User: How can an antibody grip a surface that mixes charged helices with a loop of greasy and acidic residues? The target is a DUF1232 domain-containing protein from Gammaproteobacteria.

Target: MNEQEAKEKLESSSRKVTDKDIQHVLDKEQIIEEKVQKSGTLRKYFNVVKSMYGLVKAYWKGEYREIPWFTIAAIVTALLYVFNPLDVLPDVIPFLGLTDDALILAVCLKLVQQDLDDYEAWRAENDSPGSEHPDTNIE

Starting Fv: VH: QVQLQESGPGLVKPSETLSLTCTVSGGSESPYVYTWIRQPPGKGLEWIGYINISGKSDYNPSLKSRVTISVDTSKSQFSLKLSSVTAADTAVYYCATIGQGEFPTYYYTDVWGHGTTVTVSS VL: DIQMTQSPSSVSASVGDRVTITCRASQGIDDYLAWYQQKPGKAPKLLIYAASTLQSGVPSRFSGSGSGTDFTLTISSLQPEDFATYYCQQLLDLPFTFGQGTKVEIK

Backbone model:
């Protein structure tokens, strides 16, 4: 399996993503993050996965909507794939992809990196711990 | 409507290779994931491993050094080979499919074959 | 490996009784658990997946509950055809291990 084939598989599966898939991924955040953290091959993506979850949550809550649907769908698809012990995407994709979890995450990251960077910049501006307006928990 | 049938020798000598075939028939869609499960006499179920139709497989660590599962899509068959067998490998062997629920990460063992008894004896 | 431990190993009950069977995982498996019924000389049959989702065609007297490490299969009113051995299986991580089984005998 090469990178182009993995990209095509990610894109085709992403077109089938629904709101139920987003809810499912969010409901399973802890178990997915723990799996990534404990995996020898996936651990290097742990901070990226946390950033992906941050973006999906902000999107789901309506806090950050200036993002292509494809980006949300691609992240959700990649996270469901990483979680899946059988390397089978949520909707049956016949014949495509002897794709391991690391390759799918890497391809997803290449496709969505700019959107993730934009989200992290937005988050830092809105959630900065050192803002000139100290948070209200000091009273 | 998918149907599974195991076939192969019922008697295997110690130290030899147990070899079974599962023939897949019927159904309007072919299952994507297949598995082998065994049950020693009077005992519980042991998961052996899986293969998907793209050829990706993985095995129970307890058997991994001795087991190979393969698929031949042209014959609608998948197979199990277990090398260096002992009396402990005497069991009923089931082939089965892995199905998915409404949410795509909920798997279950869906369609089971009838099972075939393999006895390891001199 | 995730070990699945069932209890009791067997139970004798009368027709109409409520029967409960438990399954415990050695680590958290959320709700990635299935229940199967096996009658003598037959292959297992799926009853419940995702801990609590009843498979199509399975009688409503069967129900499943639990999340994390502790799970229960309940037969609300035992019928003669429910004489069987019941197995749980975790489907979170490979290998997809089974419990040792619980035999339900009709008094």
């Amino acid at each position: 399996m090469n990178e182009q084939e993995a990209k095509e598989k990610l894109e085709s599966s992403s077109r089938k993503v629904t709101d139920k898939d987003i809810q499912h991924v969010l409901d399973k955040e802890q178990i997915i993050e723990e799996k990534v953290q404990k995996s020898g091959t996936l651990r290097k993506y742990f901070n990226v996965v946390k950033s992906m979850y941050g973006l999906v949550k902000a999107y789901w809550k309506g806090e950050y909507r200036e993002i292509p649907w494809f980006t949300i769908a691609a992240i959700v698809t990649a996270l469901l794939y990483v979680f899946n012990p059988l390397d089978v995407l949520p909707d049956v994709i016949p014949f495509l992809g002897l794709t391991d979890d690391a390759l799918i995450l890497a391809v997803c990251l290449k496709l969505v990196q700019q959107d993730l960077d934009d989200y992290e910049a937005w988050r830092a501006e809105n959630d900065s711990p050192g803002s000139e307006h100290p948070d209200t928990n000091i009273e | 409507q998918v149907q599974l049938q195991e076939s192969g020798p019922g008697l295997v000598k110690p130290s030899e290779t147990l070899s079974l075939t599962c023939t897949v028939s019927g159904g309007s869609e072919s299952p994507y994931v297949y598995t082998w499960i065994r049950q020693p006499p009077g005992k519980g179920l042991e998961w052996i491993g899986y293969i998907n139709i793209s050829g990706k497989s993985d095995y129970n660590p307890s058997l991994k050094s001795r087991v190979t599962i393969s698929v031949d899509t042209s014959k609608s068959q998948f197979s199990l080979k277990l090398s260096s067998v002992t009396a402990a490998d005497t069991a009923v062997y089931y082939c089965a499919t892995i199905g998915q629920g409404e949410f795509p990460t909920y798997y279950y063992t869906d369609v089971w074959g009838h099972g075939t008894t393999v006895t390891v004896s001199s | 490996d995730i070990q699945m431990t069932q209890s009791p190993s067997s139970v004798s009950a009368s027709v109409g009784d409520r029967v409960t069977i438990t399954c415990r995982a050695s680590q958290g498996i959320d709700d990635y658990l299935a229940w199967y019924q096996q009658k003598p000389g037959k292959a297992p049959k799926l009853l419940i997946y995702a801990a609590s989702t009843l498979q199509s065609g399975v009688p409503s007297r069967f129900s499943g509950s639990g999340s994390g490490t502790d799970f229960t299969l309940t037969i609300s009113s035992l019928q003669p055809e429910d004489f069987a051995t019941y197995y749980c299986q975790q489907l979170l991580d490979l290998p997809f291990t089974f419990g040792q089984g619980t035999k339900v005998e009709i008094k």

Expert: It must cover exposed hydrocarbon while giving nearby charges suitable partners. All structures and binding outcomes here are computed, not measured. H: and L: mark the heavy and light chains, each numbered sequentially; target residues have no prefix.

User: Does H:P104->D/H:Y107->V make association less stable?

Expert: Yes, much less stable in the prediction. H:P104 only grazes the target, while H:Y107 hydrogen-bonds to N84 and covers P85 and L86. Valine may be too short for that, but the variant has no reliable pose to check.

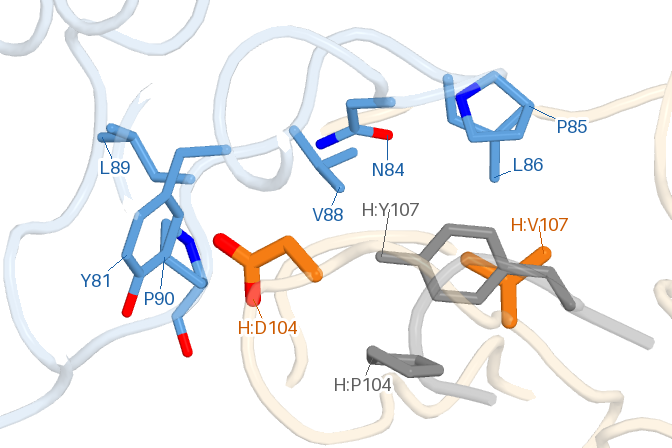
H:Y107->V/H:P104->D near N84, P85 and L86, with old side chains gray, new ones orange and target residues blue. Only one of the repeated predictions is pictured each time, with dashes for its possible hydrogen bonds; the text follows the consensus of the predictions, so the two can differ.

User: Evaluate H:Y50->I/H:Y107->N/L:D31->N against the parent sequence.

Expert: It probably underperforms badly. Two rings touching L86 disappear, along with the charge pairing L:D31 with K28. No dependable pose emerges to separate these effects.

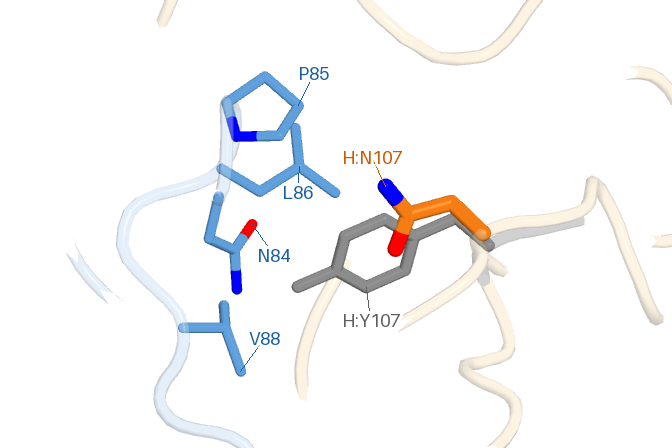
H:Y107->N on the earlier pose, beside N84, P85 and L86.

User: Does H:K56->R/H:Y107->N leave the target bound more firmly?

Expert: No, about as firmly in the model, so the parent sequence stays. Arginine preserves the salt bridge to D87, and asparagine still reaches N84 and L86 in a shifted pose. Tyrosine at H:107 thus appears replaceable.

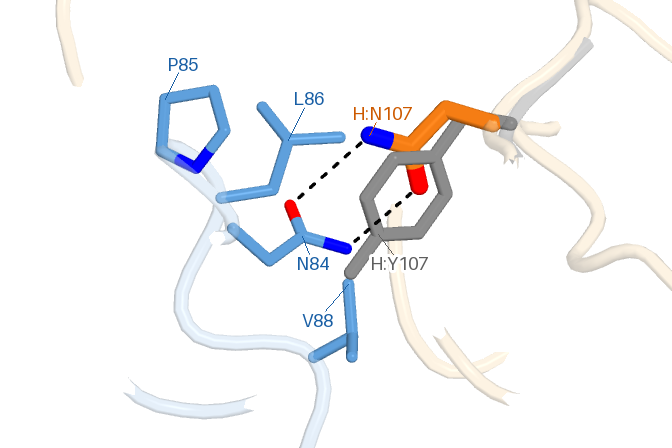
H:Y107->N near N84 and L86, with the old binder laid onto the new pose.

User: Does H:Y32->R/L:L92->Y enhance binding?

Expert: Yes, predicted binding improves greatly, and this becomes the parent sequence. H:R32 keeps the V88 contact, while the larger L:Y92 adds K28 to I31 and F83. The pose shifts: H:F103 leaves K20 and H24 for a patch including S13 and V17, and H:E102 pairs with K16. Either mutation could drive this.

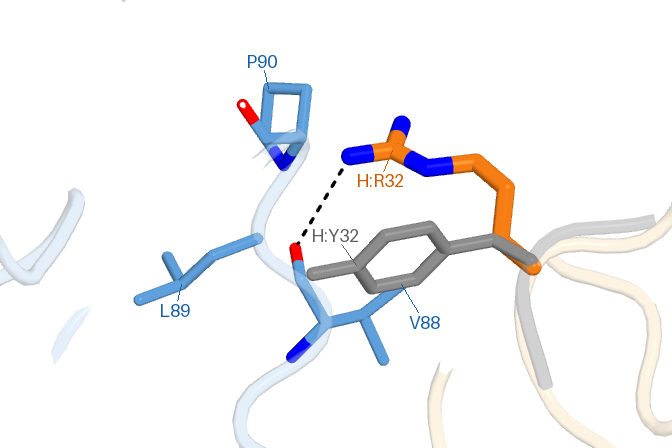
H:Y32->R near V88, L89 and P90, with the old binder laid onto the new pose.

User: Would H:V33->F/H:S54->E bind less well?

Expert: No, about as well by prediction, and neither is kept. H:F33 retains L86, but it and H:R32 lose V88. H:54 makes no lasting contact either way, which may explain why a charge is tolerated.

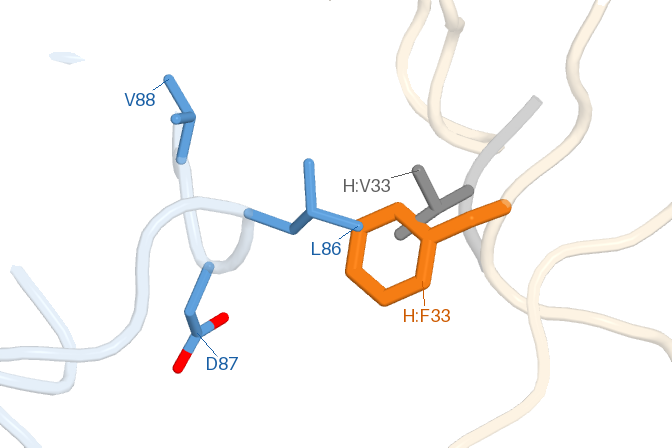
H:V33->F beside L86, D87 and V88.

User: Does H:Y107->R/L:D30->Y/L:Y32->R destabilize the complex?

Expert: Yes, predicted stability falls sharply. The K28 salt bridge from L:D30 goes, and L:R32 abandons K28 and F83 for H24. H:R107 loses P85, and the shifted pose pulls L:Y92 off I31 and F83. New hydrogen bonds apparently cannot repay the lost nonpolar contact.

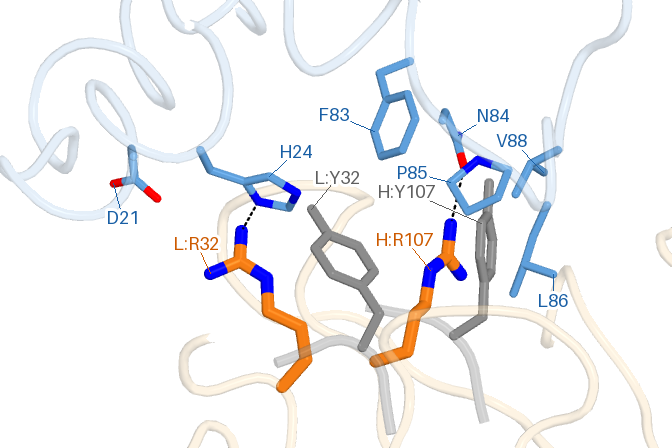
H:Y107->R/L:Y32->R near H24, F83, N84 and L86.

User: How does H:F103->Q/H:Y107->T compare with the parent sequence?

Expert: It probably underperforms. H:F103 nestles among S13, K16, V17, T77, L80 and Y81, a patch glutamine only skims. Threonine likewise just brushes N84 and L86. Both smaller, polar replacements seem to leave hydrocarbon uncovered.

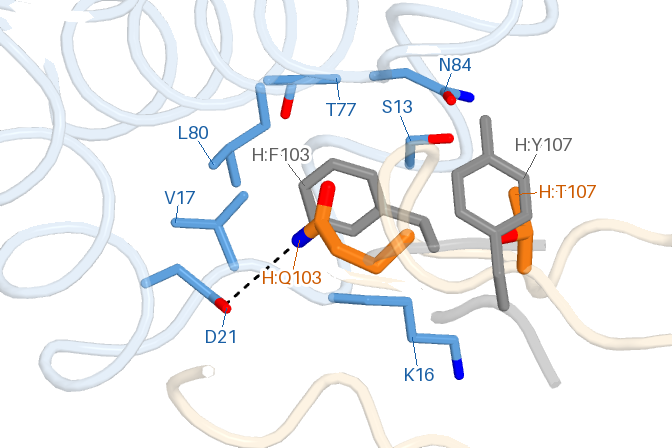
H:F103->Q/H:Y107->T near V17, T77, L80 and N84.

User: Is the target held more firmly with H:F103->D/H:P104->F/L:D30->S?

Expert: No, far less firmly, the model predicts. No trustworthy pose results, but aspartate would be costly to bury where H:F103 sits, and serine cannot form L:D30's salt bridge. The bulk added at H:104 cannot be judged separately.

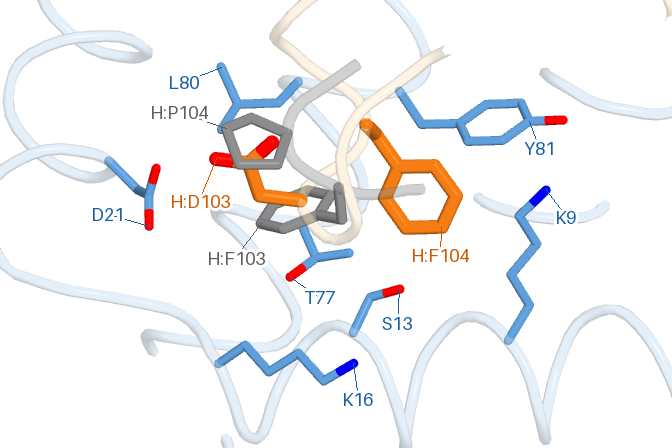
H:F103->D/H:P104->F near S13, K16, L80 and Y81.

User: Does H:R32->Y/H:Y50->N/H:Y106->I improve binding?

Expert: No, predicted binding drops steeply, leaving the pose uncertain. H:Y106 has little contact to lose, so suspicion falls more on removing H:Y50's ring from L86 or reverting H:R32 beside V88.

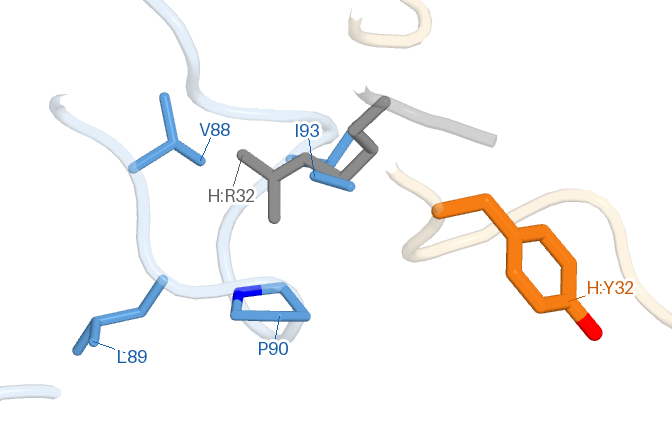
H:R32->Y beside V88, L89 and P90.

User: Would H:N52->V/H:F103->K/L:D30->P bind less well?

Expert: Yes, far less well by prediction, with no credible pose. Valine cannot make H:N52's hydrogen bond to the D87 backbone, lysine brings charge to a largely nonpolar patch, and proline forfeits the K28 salt bridge. Any could contribute.

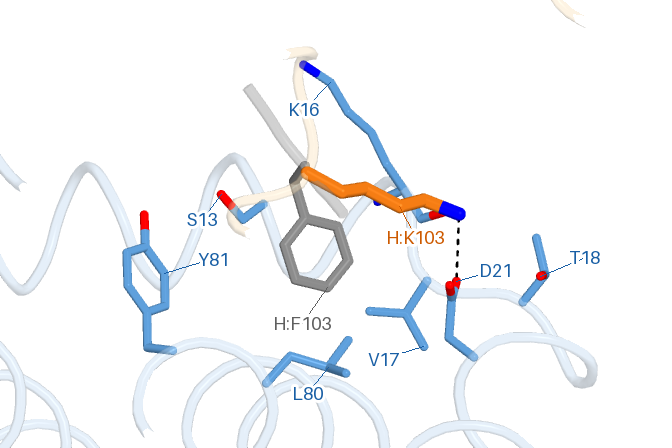
H:F103->K near K16, V17, L80 and Y81.

User: Does H:N52->R/H:F103->Y make association less stable?

Expert: Yes, far less stable in the model. H:R52 trades a backbone hydrogen bond for a salt bridge with D87, but H:Y103 keeps only L80 from phenylalanine's patch. Even an added hydroxyl may fit poorly there, though arginine could share the blame.

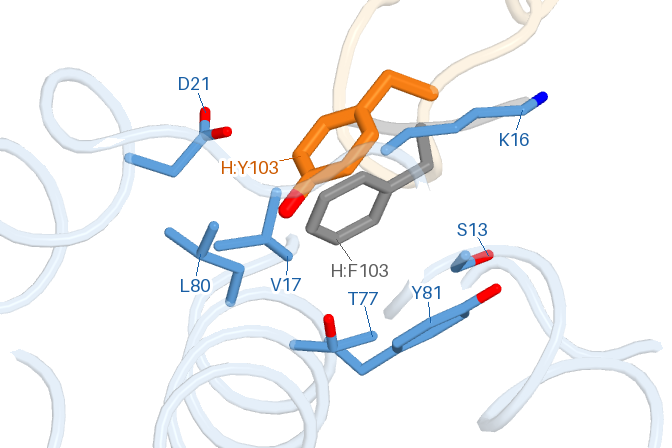
H:F103->Y near V17, T77, L80 and Y81.

User: Evaluate H:R32->L/L:D30->F.

Expert: It probably falls far below the parent sequence. Leucine scarcely reaches V88. L:F30 lies against Q23, H24 and D27, relieving the like-charge encounter with D27 but sacrificing the K28 salt bridge. A greasy ring seems ill suited to that polar stretch.

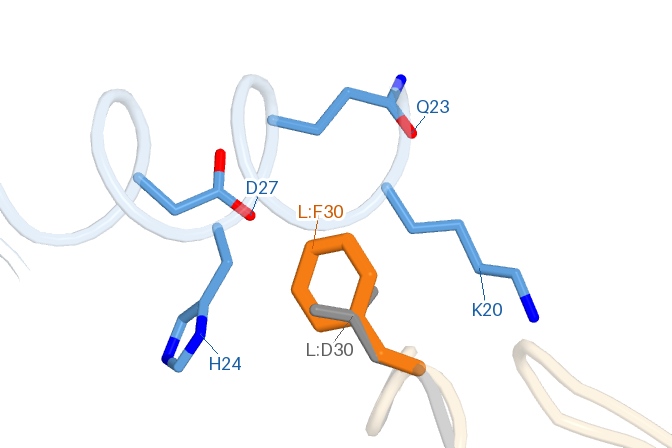
L:D30->F near Q23, H24 and D27, with the old binder laid onto the new pose.

User: I'm curious whether H:R32->K/H:I53->K/H:Y107->I gives a firmer hold.

Expert: No, the computed hold is much weaker. Neither lysine settles against the target, so positive charge alone may not replace H:R32. H:I107 keeps L86 but loses N84 and P85, and H:F103 slips off Y81.

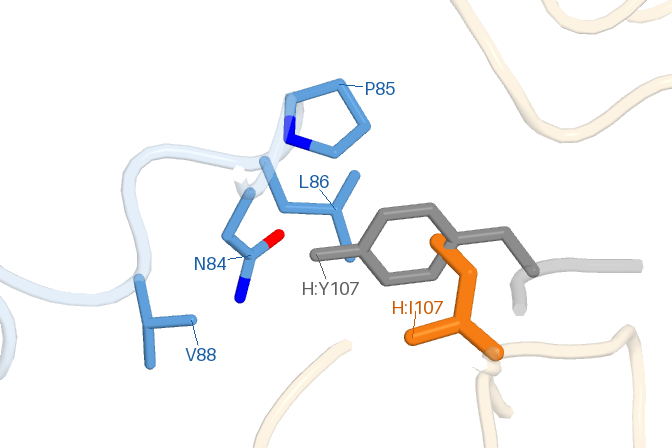
H:Y107->I beside N84, P85 and L86.

User: Does H:Y50->D/H:F103->Q/L:D31->S enhance binding?

Expert: No, predicted binding is greatly reduced, and the pose is unresolved. Polar groups replace the rings against L86 and the V17 patch, and L:D31's salt bridge, now with K20, is removed. These losses plausibly add up.

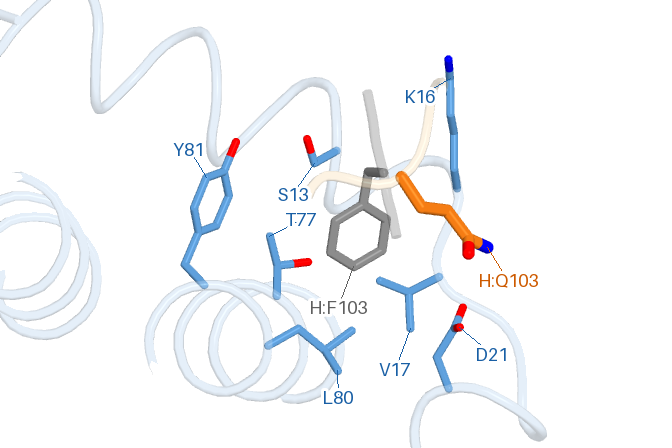
H:F103->Q near V17, T77, L80 and Y81.

User: Would H:I53->V/H:Y107->L/L:Y32->H bind less well?

Expert: No, it is predicted to bind better and becomes the parent sequence. H:L107 covers P85 and L86, while H:Q100 gains hydrogen bonds to N84 and the V88 backbone, perhaps using room that tyrosine vacates. L:H32 keeps K28 and F83 and adds a hydrogen bond to K28. H:V53 has no steady contact. No mutation earns the credit alone.

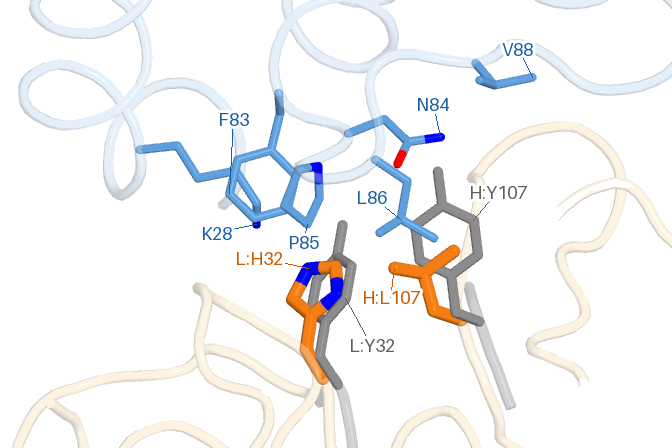
H:Y107->L/L:Y32->H near K28, F83, P85 and L86.

User: Does L:H32->Y/L:Y92->L destabilize association?

Expert: Yes, the predicted loss is large. L:Y32 makes the same contacts as histidine, but L:L92 no longer reaches K28. The pose shifts, and H:R32 loses its hydrogen bond to the V92 backbone, so the damage may spread across chains.

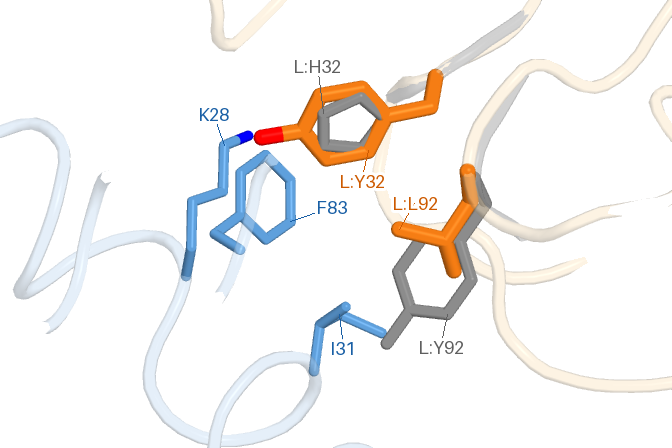
L:Y92->L/L:H32->Y near K28, I31 and F83, with the old binder laid onto the new pose.

User: How does L:D30->S/L:H32->Y compare?

Expert: It probably underperforms by a wide margin. Serine hydrogen-bonds to H24 but gives up the K28 salt bridge, and H:R32 loses contacts with D91 and V92. Both variants restoring L:Y32 fare poorly, hinting that histidine suits this pose, although the local contacts do not explain why.

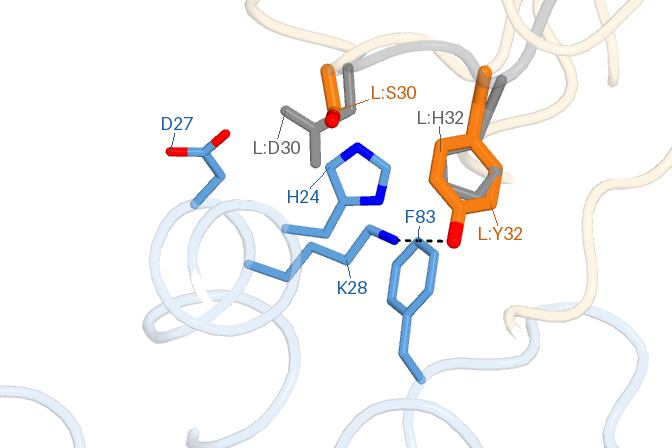
L:H32->Y/L:D30->S near H24, D27, K28 and F83.

User: Which design is best overall?

Expert: The one carrying H:Y32->R/H:I53->V/H:Y107->L/L:Y32->H/L:L92->Y. It is predicted to bind far better than the start, with a confidently modelled interface.

Final Fv: VH: QVQLQESGPGLVKPSETLSLTCTVSGGSESPRVYTWIRQPPGKGLEWIGYINVSGKSDYNPSLKSRVTISVDTSKSQFSLKLSSVTAADTAVYYCATIGQGEFPTYLYTDVWGHGTTVTVSS VL: DIQMTQSPSSVSASVGDRVTITCRASQGIDDHLAWYQQKPGKAPKLLIYAASTLQSGVPSRFSGSGSGTDFTLTISSLQPEDFATYYCQQLYDLPFTFGQGTKVEIK

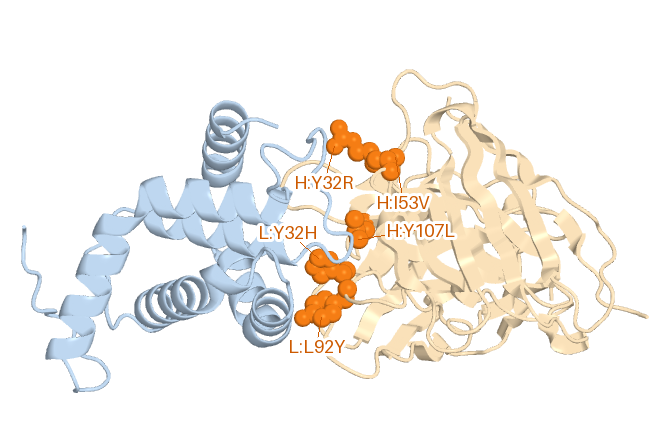
The final complex, with the target pale blue, the binder pale orange and side chains that differ from the start as orange spheres.

User: What does this target want from a binder?

Expert: The predictions favor phenylalanine at H:103 against V17, T77, L80 and Y81, and nonpolar cover for P85 and L86, supplied together by H:V33, H:Y50, H:I98, H:L107 and L:F96. They favor the rings of L:H32 and L:Y92 over K28 and F83, with L:Y92 also reaching I31.

Around these patches, the favored design pairs charges: L:D30 with K28, L:D31 with K20, H:E102 with K9, H:K56 with D87, and H:R32 with D91. H:R32 and H:Q100 also hydrogen-bond to the target loop's backbone.

The predictions argue against polar or charged replacements for H:F103, shrinking H:Y50, removing L:D30's charge or replacing H:R32. Because the mutations always come in groups, each preference remains an inference.